Client: The target is a DUF7260 domain-containing protein from Haloplanus: MTARIDDALGAVAEERVSVQAEYDALETFDRRVAELSTVTVSPGSPLVADPQPSGQSLERARTAYAETMMSVPHYEAEYGDTVAESLAAEFGDDLAAALLGGTALTPELRDAVRAAATAARHEREEFLDVLDREADSLATAEDDVATLRADLDALDDRPLSGRSFDDLHDLWSTFREFQSRVDGIALHRQETIRGHRSDLPGVPTDLCEYLYADLSVSYPVLATLADLGDDLERARGRVARALASTA

The starting nanobody, numbered sequentially, is: QVQLQESGGGSVQAGGSLKLSCAASGRTSRIFLMGWFRQAPGQDREFVATITRGGSTDYADSVKGRFTISRDNAKNTGYLQMNSLKPEDTAVYYCAAKKNPGGSFSGYRTYWGQGTQVTVSS

Predicted starting complex, target first:
């Protein structure tokens, strides 16, 4: 049974959907900012009072952000920030202040906003790569556990009475090999989990704790393997007792 | 949105102790990382300590062994126990929180408190 691993796959998929939506929103935001008109401040001719054409571009940038990043399906449930709060949290206080209270969208400000959006997308791309590796590891573990469960059930469902010593010894050896398969799956999971810590630099993090916070256990694969290992130990015990009875 | 409120700051003599608190309110259910930073006059904001929801910690070398970060997830509150305080620990202390792993505290959905003053007299 792999119900815990199925729940983990669901948690990873939900996180991936949310992060992908934010990535796509930032990509759209960057494109919309790229199309905005800019003004270059010139020390030249002050003879024309220009009412604020670049203020419209700043308003359009803020609107683009609200219509993209702040419009992802999970936005209100997860963040619920105002435009000002969201810009500051995403791009930092200085860039947010320029977008909210500035007088002009200069080419330099537009380039800075685009660079910040690109950096924000890159952070999400890195996390999407980690989520994909976690999902792949979960899927592999689920398949391996299901195969091992099926193999164990096929052998453990048969009566032990009437079997020869040689048959029981072969069965015991087969169950010992199954334990090595359990150990191998566990090792691969622990290597994957350790690899995630290396891929999220600058934060002492446990990705499984983050992803699986709402699940019954923080390590669904390892918990599933522990249950399978317990069942396997019981099956080996039955065989060992049957071996002791053959004389 | 997440709102962070620090408390517990004040004045203390060198060698003394203070315990800072950071109460989180609002959308707190997925706060993964909590941390403390400090800023002395004329200095950049300096990392002090972080703690994950599961209790994994990290400390700046300058405070290791003297400061202990902890959190109570049921109360959505982080704590910084500061012992053996020195005049160079004088700063405004800021609580920070992140909902998601990845990125630096400065970029990827980071929330900051207003800060609390800690003053250590000789």
């Amino acid at each position: 049974m792999t119900a815990r691993i199925d729940d983990a796959l669901g948690a990873v998929a939900e996180e991936r959907v949310s992060v992908q939506a934010e990535y796509d929103a930032l990509e759209t935001f960057d494109r919309r900012v790229a199309e905005l008109s800019t003004v270059t401040v010139s020390p030249g001719s002050p003879l024309v009072a220009d009412p604020q054409p670049s203020g419209q571009s700043l308003e359009r940038a803020r609107t683009a952000y609200a219509e993209t990043m702040m419009s992802v399906p999970h936005y209100e449930a997860e963040y619920g920030d105002t435009v000002a709060e969201s810009l500051a949290a995403e791009f930092g206080d200085d860039l947010a202040a320029a977008l909210l209270g500035g007088t002009a969208l200069t080419p330099e400000l537009r380039d800075a906003v685009r660079a910040a959006a690109t950096a924000a997308r890159h952070e999400r791309e890195e996390f999407l790569d980690v989520l994909d590796r976690e999902a792949d590891s979960l899927a592999t573990a689920e398949d391996d556990v299901a195969t091992l469960r099926a193999d164990l059930d096929a052998l453990d469902d048969r009566p032990l009475s009437g079997r020869s010593f040689d048959d029981l010894h072969d069965l015991w050896s087969t169950f010992r090999e199954f334990q090595s398969r359990v150990d191998g799956i566990a090792l691969h999971r622990q290597e994957t989990i350790r690899g995630h810590r290396s891929d999220l630099p600058g934060v002492p993090t446990d990705l499984c704790e983050y992803l699986y916070a709402d699940l019954s256990v923080s390590y669904p694969v390892l918990a599933t393997l522990a249950d399978l290992g317990d069942d396997l130990e019981r099956a080996r015990g039955r065989v060992a007792r049957a071996l002791a009875s053959t004389a | 949105q997440v709102q962070l409120q620090e408390s517990g700051g004040g004045s203390v003599q060198a060698g003394g102790s203070l315990k800072l608190s950071c109460a989180a309110s609002g959308r707190t259910s997925r706060i993964f990382l909590m941390g403390w930073f400090r800023q002395a006059p004329g200095q950049d904001r300096e990392f002090v300590a972080t703690i994950t929801r599961g209790g994994s910690t990290d400390y700046a070398d300058s405070v290791k062994g003297r400061f202990t970060i902890s959190r109570d997830n049921a109360k959505n509150t982080g704590y910084l126990q500061m012992n053996s305080l020195k005049p160079e620990d004088t700063a405004v202390y800021y609580c920070a929180a992140k909902k998601n792993p990845g990125g630096s505290f400065s970029g990827y959905r980071t929330y900051w408190g207003q800060g609390t003053q800690v003053t250590v007299s000789s």

Consultant: All structures and binding changes discussed here come from computer prediction, not measurement.

Client: What's the likely effect of P101S?

Consultant: Likely a large loss in binding. P101 in CDR3 rests against the target's F127 and Y210, and the mutant cannot be placed reliably. A small polar serine probably suits those rings less well and loosens the loop.

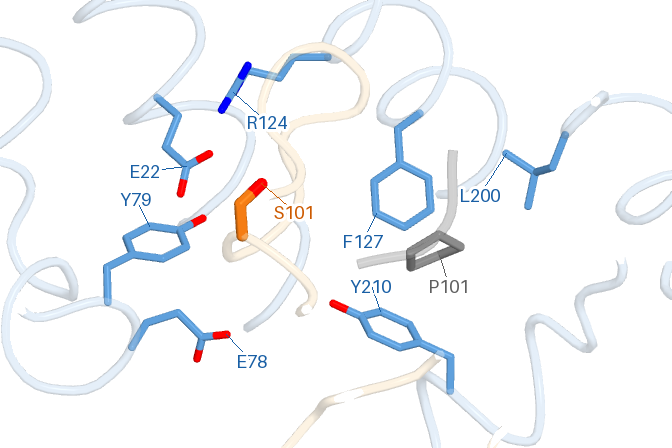
P101S overlaid on the baseline pose near the target's F127 and Y210, with the old side chain gray, the new one orange and target residues blue. The close-ups each come from a single predicted structure, whose polar contacts are dashed; some don't hold up in repeat predictions, and the text doesn't count them.

Client: Does R30Y/F32L leave binding intact?

Consultant: No, predicted binding drops sharply. In CDR1, R30 forms salt bridges with the target's E15 and E78, while F32 lies against its T205 and Y210. No dependable pose emerges, and either substitution could be responsible.

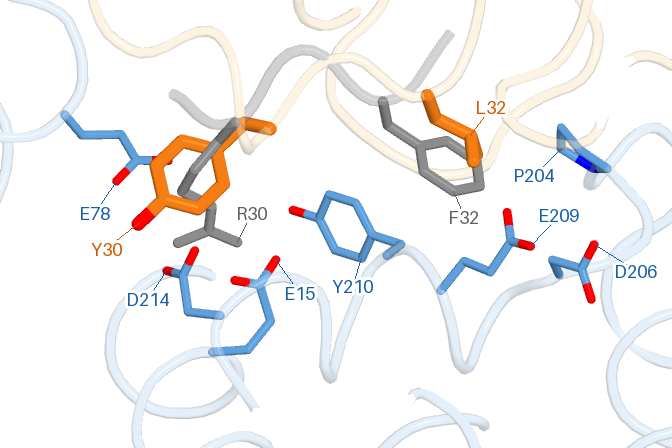
R30Y/F32L with the target's E15, E78 and Y210.

Client: If the baseline acquires G54Y/K99Y, which way does binding move?

Consultant: Downward, most likely. The backbone of G54 in CDR2 hydrogen-bonds to the target's E209, and K99 in CDR3 to the backbone of its E78. Two bulky rings may be hard to fit, but the mutant's pose is too uncertain to blame either.

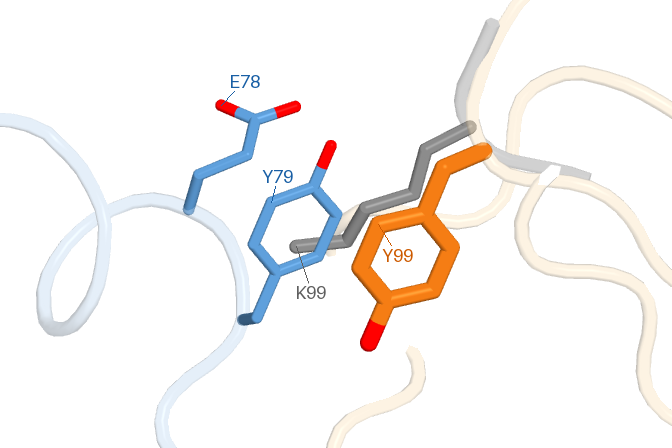
K99Y with the target's E78 and Y79.

Client: How would binding shift with R30F?

Consultant: It would probably strengthen, so this becomes the baseline. Phenylalanine gives up both salt bridges and only grazes the target's E78, and the binder's Y111 loses a hydrogen bond to D81. However, the binder's K99 trades its backbone contact for salt bridges with E15 and E78. Lysine may serve that acidic pair better once the neighboring arginine is gone.

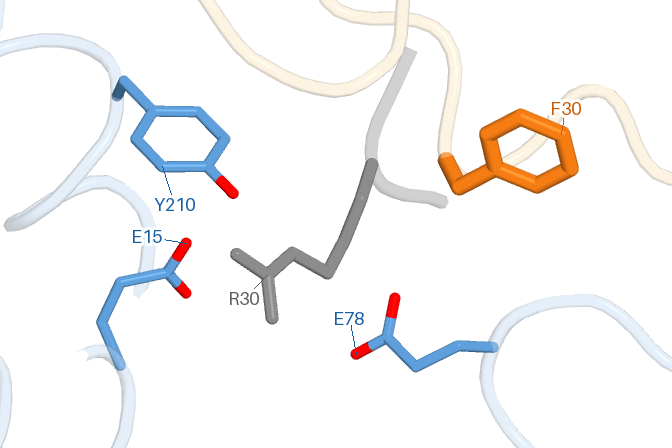
R30F with the target's E15, E78 and Y210.

Client: What's the likely effect of G102Y?

Consultant: Likely a large gain in binding, and it carries forward. This CDR3 glycine only brushes the target's F127 and L200, whereas tyrosine settles against E126, F127 and V130, apparently covering an underused, largely hydrophobic surface. The binder's L33, F47 and T50 also gain contacts with the target's loop at G202 and P204.

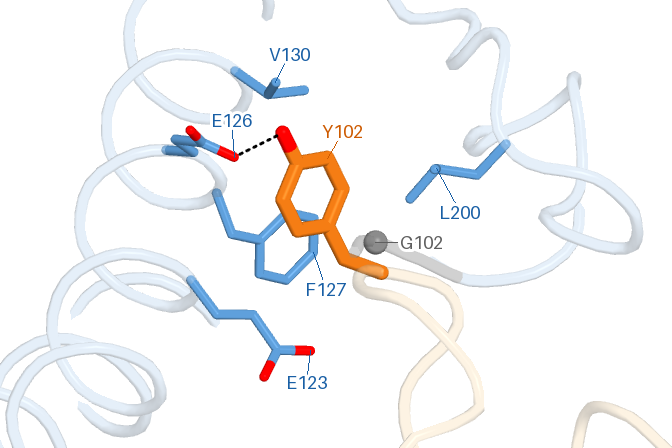
G102Y with the target's E126, F127, V130 and L200.

Client: Does R27K/F105T leave binding intact?

Consultant: No, it is predicted to impair binding. R27 in CDR1 has a salt bridge and a hydrogen bond with the target's E76 and leans on Y79 and G80. Lysine keeps only Y79. In CDR3, residue 105 skims the target's G202 either way. Losing arginine's network is a plausible cause, though the two substitutions can't be separated.

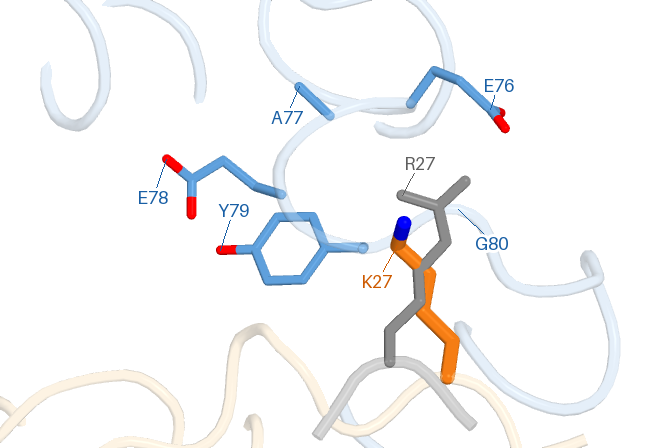
R27K with the target's E76, Y79 and G80.

Client: Supposing the baseline acquires T52G, where does binding go?

Consultant: Downward, most likely. T52 in CDR2 hydrogen-bonds to the target's E209. Glycine has no hydroxyl to offer that carboxylate and scarcely reaches it, which probably explains the loss.

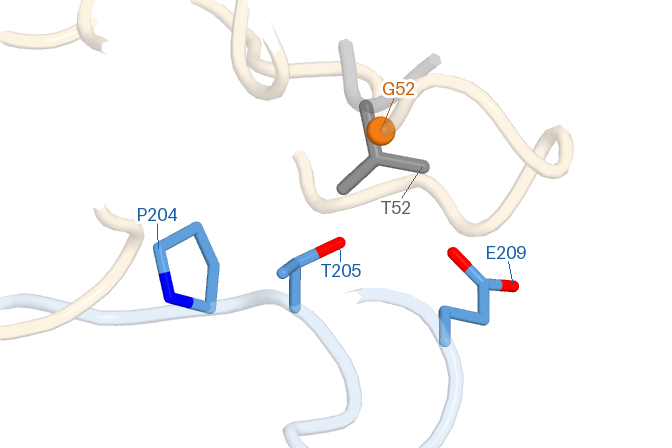
T52G with the target's P204, T205 and E209.

Client: How would binding shift with G54V?

Consultant: It would probably not shift, so glycine stays. Its backbone hydrogen bond to the target's E209 gives way to valine resting against the same residue, seemingly an even trade.

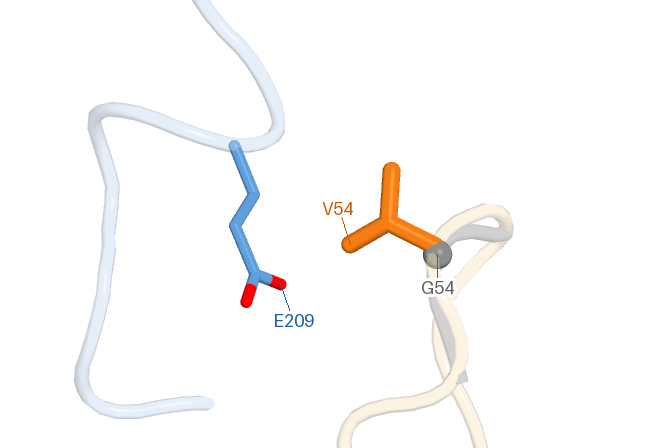
G54V with the target's E209.

Client: What's the likely effect of S106K/R109L in CDR3?

Consultant: Likely a gain in binding, and both join the baseline. S106 has no lasting contact, and lysine just grazes the target's E90. R109 forms salt bridges with the target's D81 and E90 and a hydrogen bond to S86, but sits near its positive R124. Leucine gives up those polar side-chain contacts, keeps the backbone bond to A89, and nestles against Y75, Y79 and E90. The binder's F30 also reaches Y79. Hydrophobic fit and less repulsion may both help, though neither substitution is tested alone.

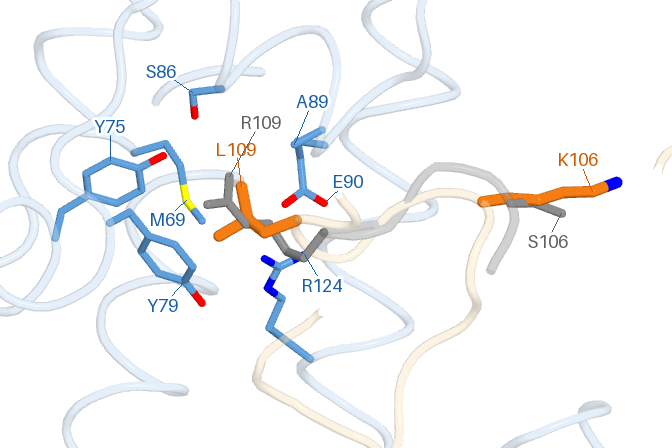
S106K/R109L with the target's Y75, Y79, A89, E90 and R124.

Client: Does K99N leave binding intact?

Consultant: No, the predicted loss is large. K99 now has a salt bridge to the target's E15, a hydrogen bond to Y210, and packing against E78, Y79 and Y210. Asparagine is shorter and neutral and hardly reaches E78 or Y210, so length and charge probably both matter.

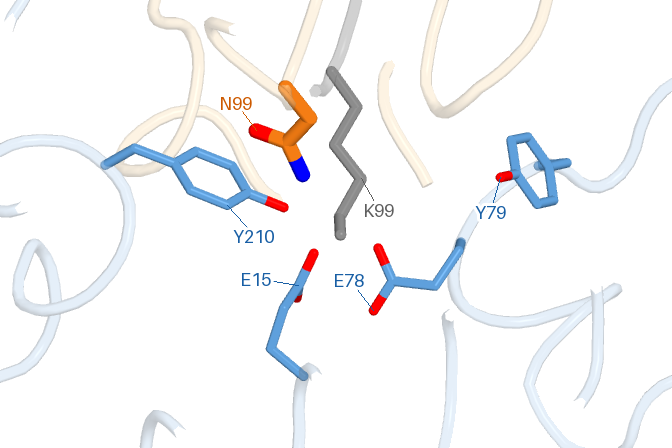
K99N with the target's E15, E78, Y79 and Y210.

Client: If the baseline acquires S104D, which way does binding move?

Consultant: Steeply downward, most likely. S104 in CDR3 hydrogen-bonds to the target's E123 through both backbone and side chain. Aspartate touches the target's L200 but loses both bonds and puts a negative charge beside E123, presumably repelling it. The salt bridge from the binder's K99 disappears too.

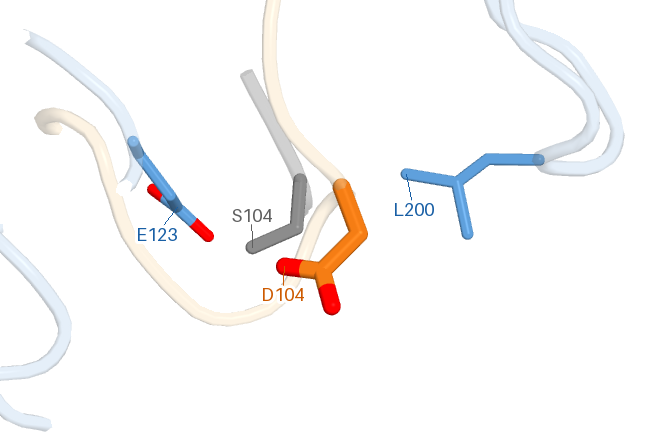
S104D with the target's E123 and L200.

Client: How would binding shift with Y108Q?

Consultant: It would likely weaken greatly. Y108 in CDR3 lies against the target's E123 and R124, with a backbone hydrogen bond to E90. Glutamine keeps E123 and bonds to the backbone of A89, but the binder shifts and loses contacts with the target's P201 and P204. The broad ring may help hold it in position.

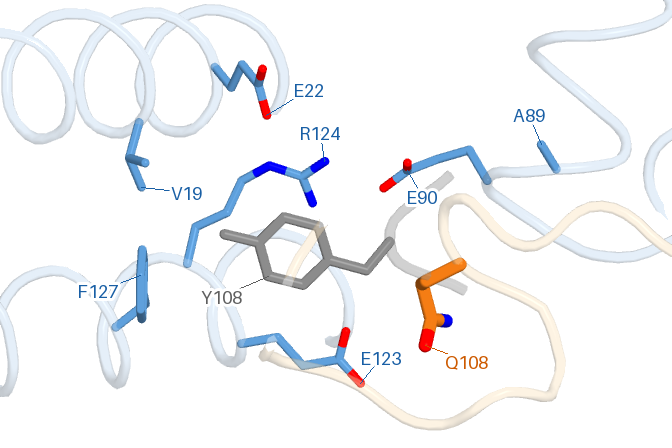
Y108Q with the target's A89, E90, E123 and R124.

Client: What's the likely effect of Y108W?

Consultant: Likely no real change, so tyrosine stays. Tryptophan preserves the contacts with the target's E90, E123 and R124, reaches V19 and F127, and hydrogen-bonds to E22. Meanwhile, the binder's P101 and Y102 lose touch with L207 and S198, respectively, which may offset those additions.

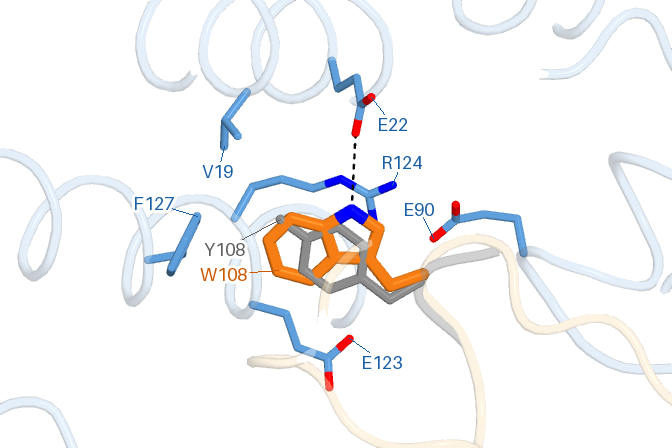
Y108W with the target's V19, E22, E123, R124 and F127.

Client: Does Y108K leave binding intact?

Consultant: No, predicted binding falls steeply, with no trustworthy pose. Lysine removes the ring lying against the target's E123 and R124 and could bring like charges together at R124. Taken with glutamine and tryptophan, this suggests a need for an aromatic side chain.

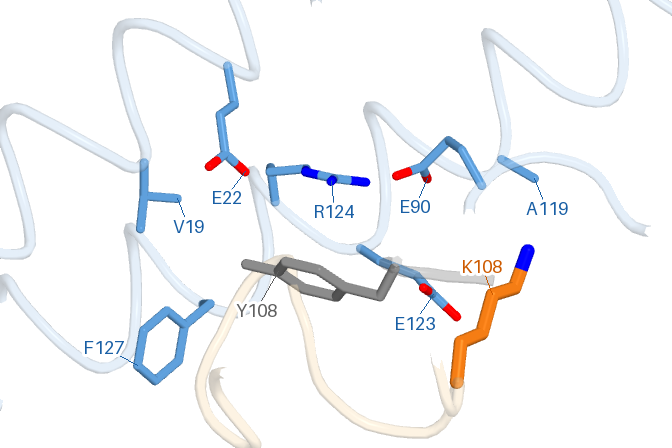
Y108K overlaid on the baseline pose near the target's E90, E123 and R124.

Client: Supposing the baseline acquires K99R, where does binding go?

Consultant: Far downward, most likely. The charge is kept, yet the mutant has no reliable pose. Arginine's wider tip may not fit where lysine reaches among the target's E15, E78, Y79 and Y210, though no contacts confirm that.

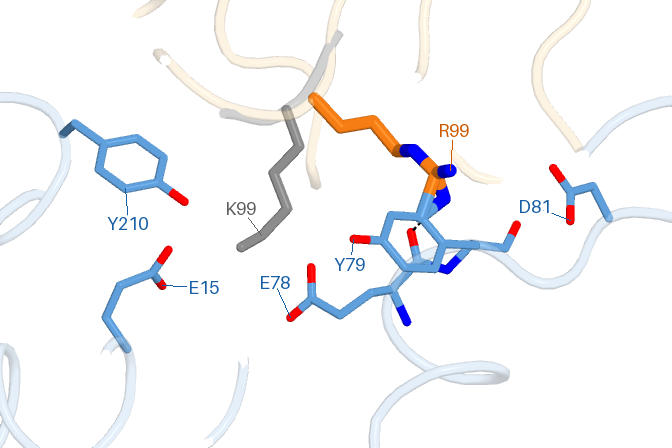
K99R with the target's E15, E78, Y79 and Y210.

Client: How would binding shift with K99R/Y111M?

Consultant: It would likely weaken greatly, again without a credible pose. Y111 in CDR3 rests on the target's Y79, D81 and A89 and hydrogen-bonds to D81 by this stage. Methionine lacks its ring and hydroxyl, but K99R alone already causes a large predicted loss, so methionine's own effect is unclear.

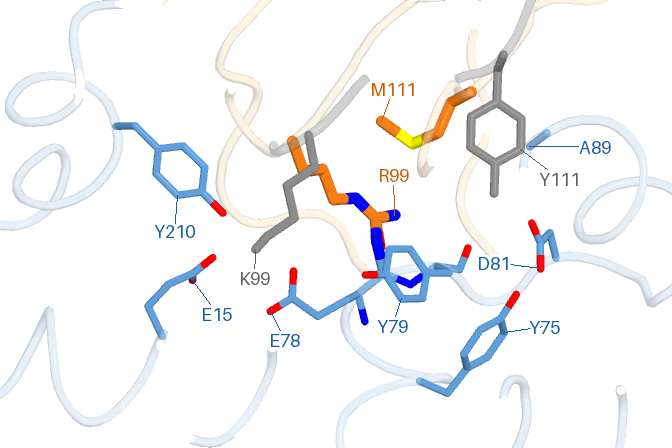
K99R/Y111M with the target's E15, Y79, D81, A89 and Y210.

Client: What's the likely effect of L109D?

Consultant: Likely a large loss in binding. Aspartate keeps the backbone bond to the target's A89 and hydrogen-bonds to Y79, but abandons leucine's packing on Y75 and E90. Its charge sits near the target's E22 and E90, probably causing repulsion, and the binder's K99 loses its salt bridge.

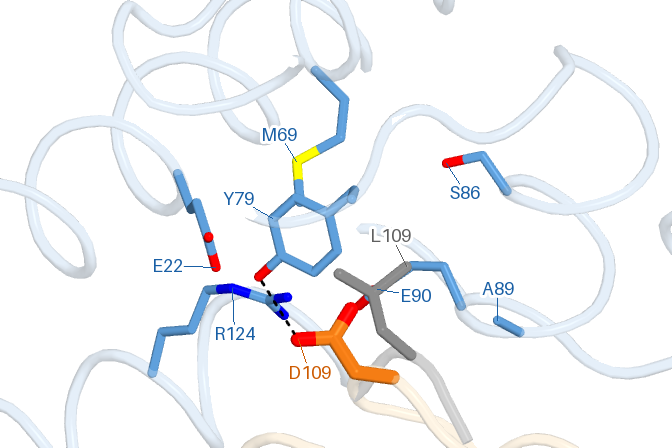
L109D with the target's E22, Y79, A89 and E90.

Client: Which design comes out best overall?

Consultant: The one carrying R30F/G102Y/S106K/R109L, with a confidently modelled interface and far better predicted binding than the start: QVQLQESGGGSVQAGGSLKLSCAASGRTSFIFLMGWFRQAPGQDREFVATITRGGSTDYADSVKGRFTISRDNAKNTGYLQMNSLKPEDTAVYYCAAKKNPYGSFKGYLTYWGQGTQVTVSS

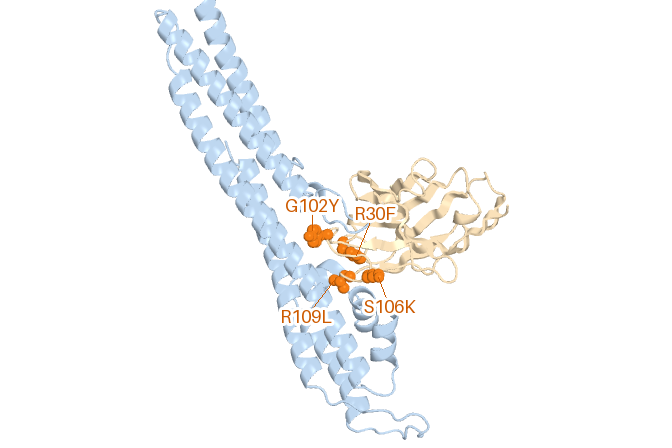
The final complex, with the target pale blue, the binder pale orange and the changed side chains as orange spheres.

Client: What does this target want from a binder?

Consultant: The predictions favor an interface carried mainly by CDR3. They prefer proline at 101 against the target's Y210, tyrosine at 102 over F127 and V130, and tyrosine or tryptophan at 108 beside E123 and R124. Leucine at 109 suits the target's Y75 and Y79, although its gain comes paired with K106.

The favored polar anchors are the binder's K99 for E15, S104 for E123 and T52 for E209. In CDR1, phenylalanine beats arginine at 30, while R27 and F32 seem worth keeping on evidence from paired substitutions only. Position 54 tolerates glycine or valine.

The predictions argue against aspartate at 104 or 109, near the target's glutamates, and against stripping the ring from 101 or 108. Positive charge alone is no remedy on this acidic surface: lysine at 108 and even arginine at 99 bring large predicted losses.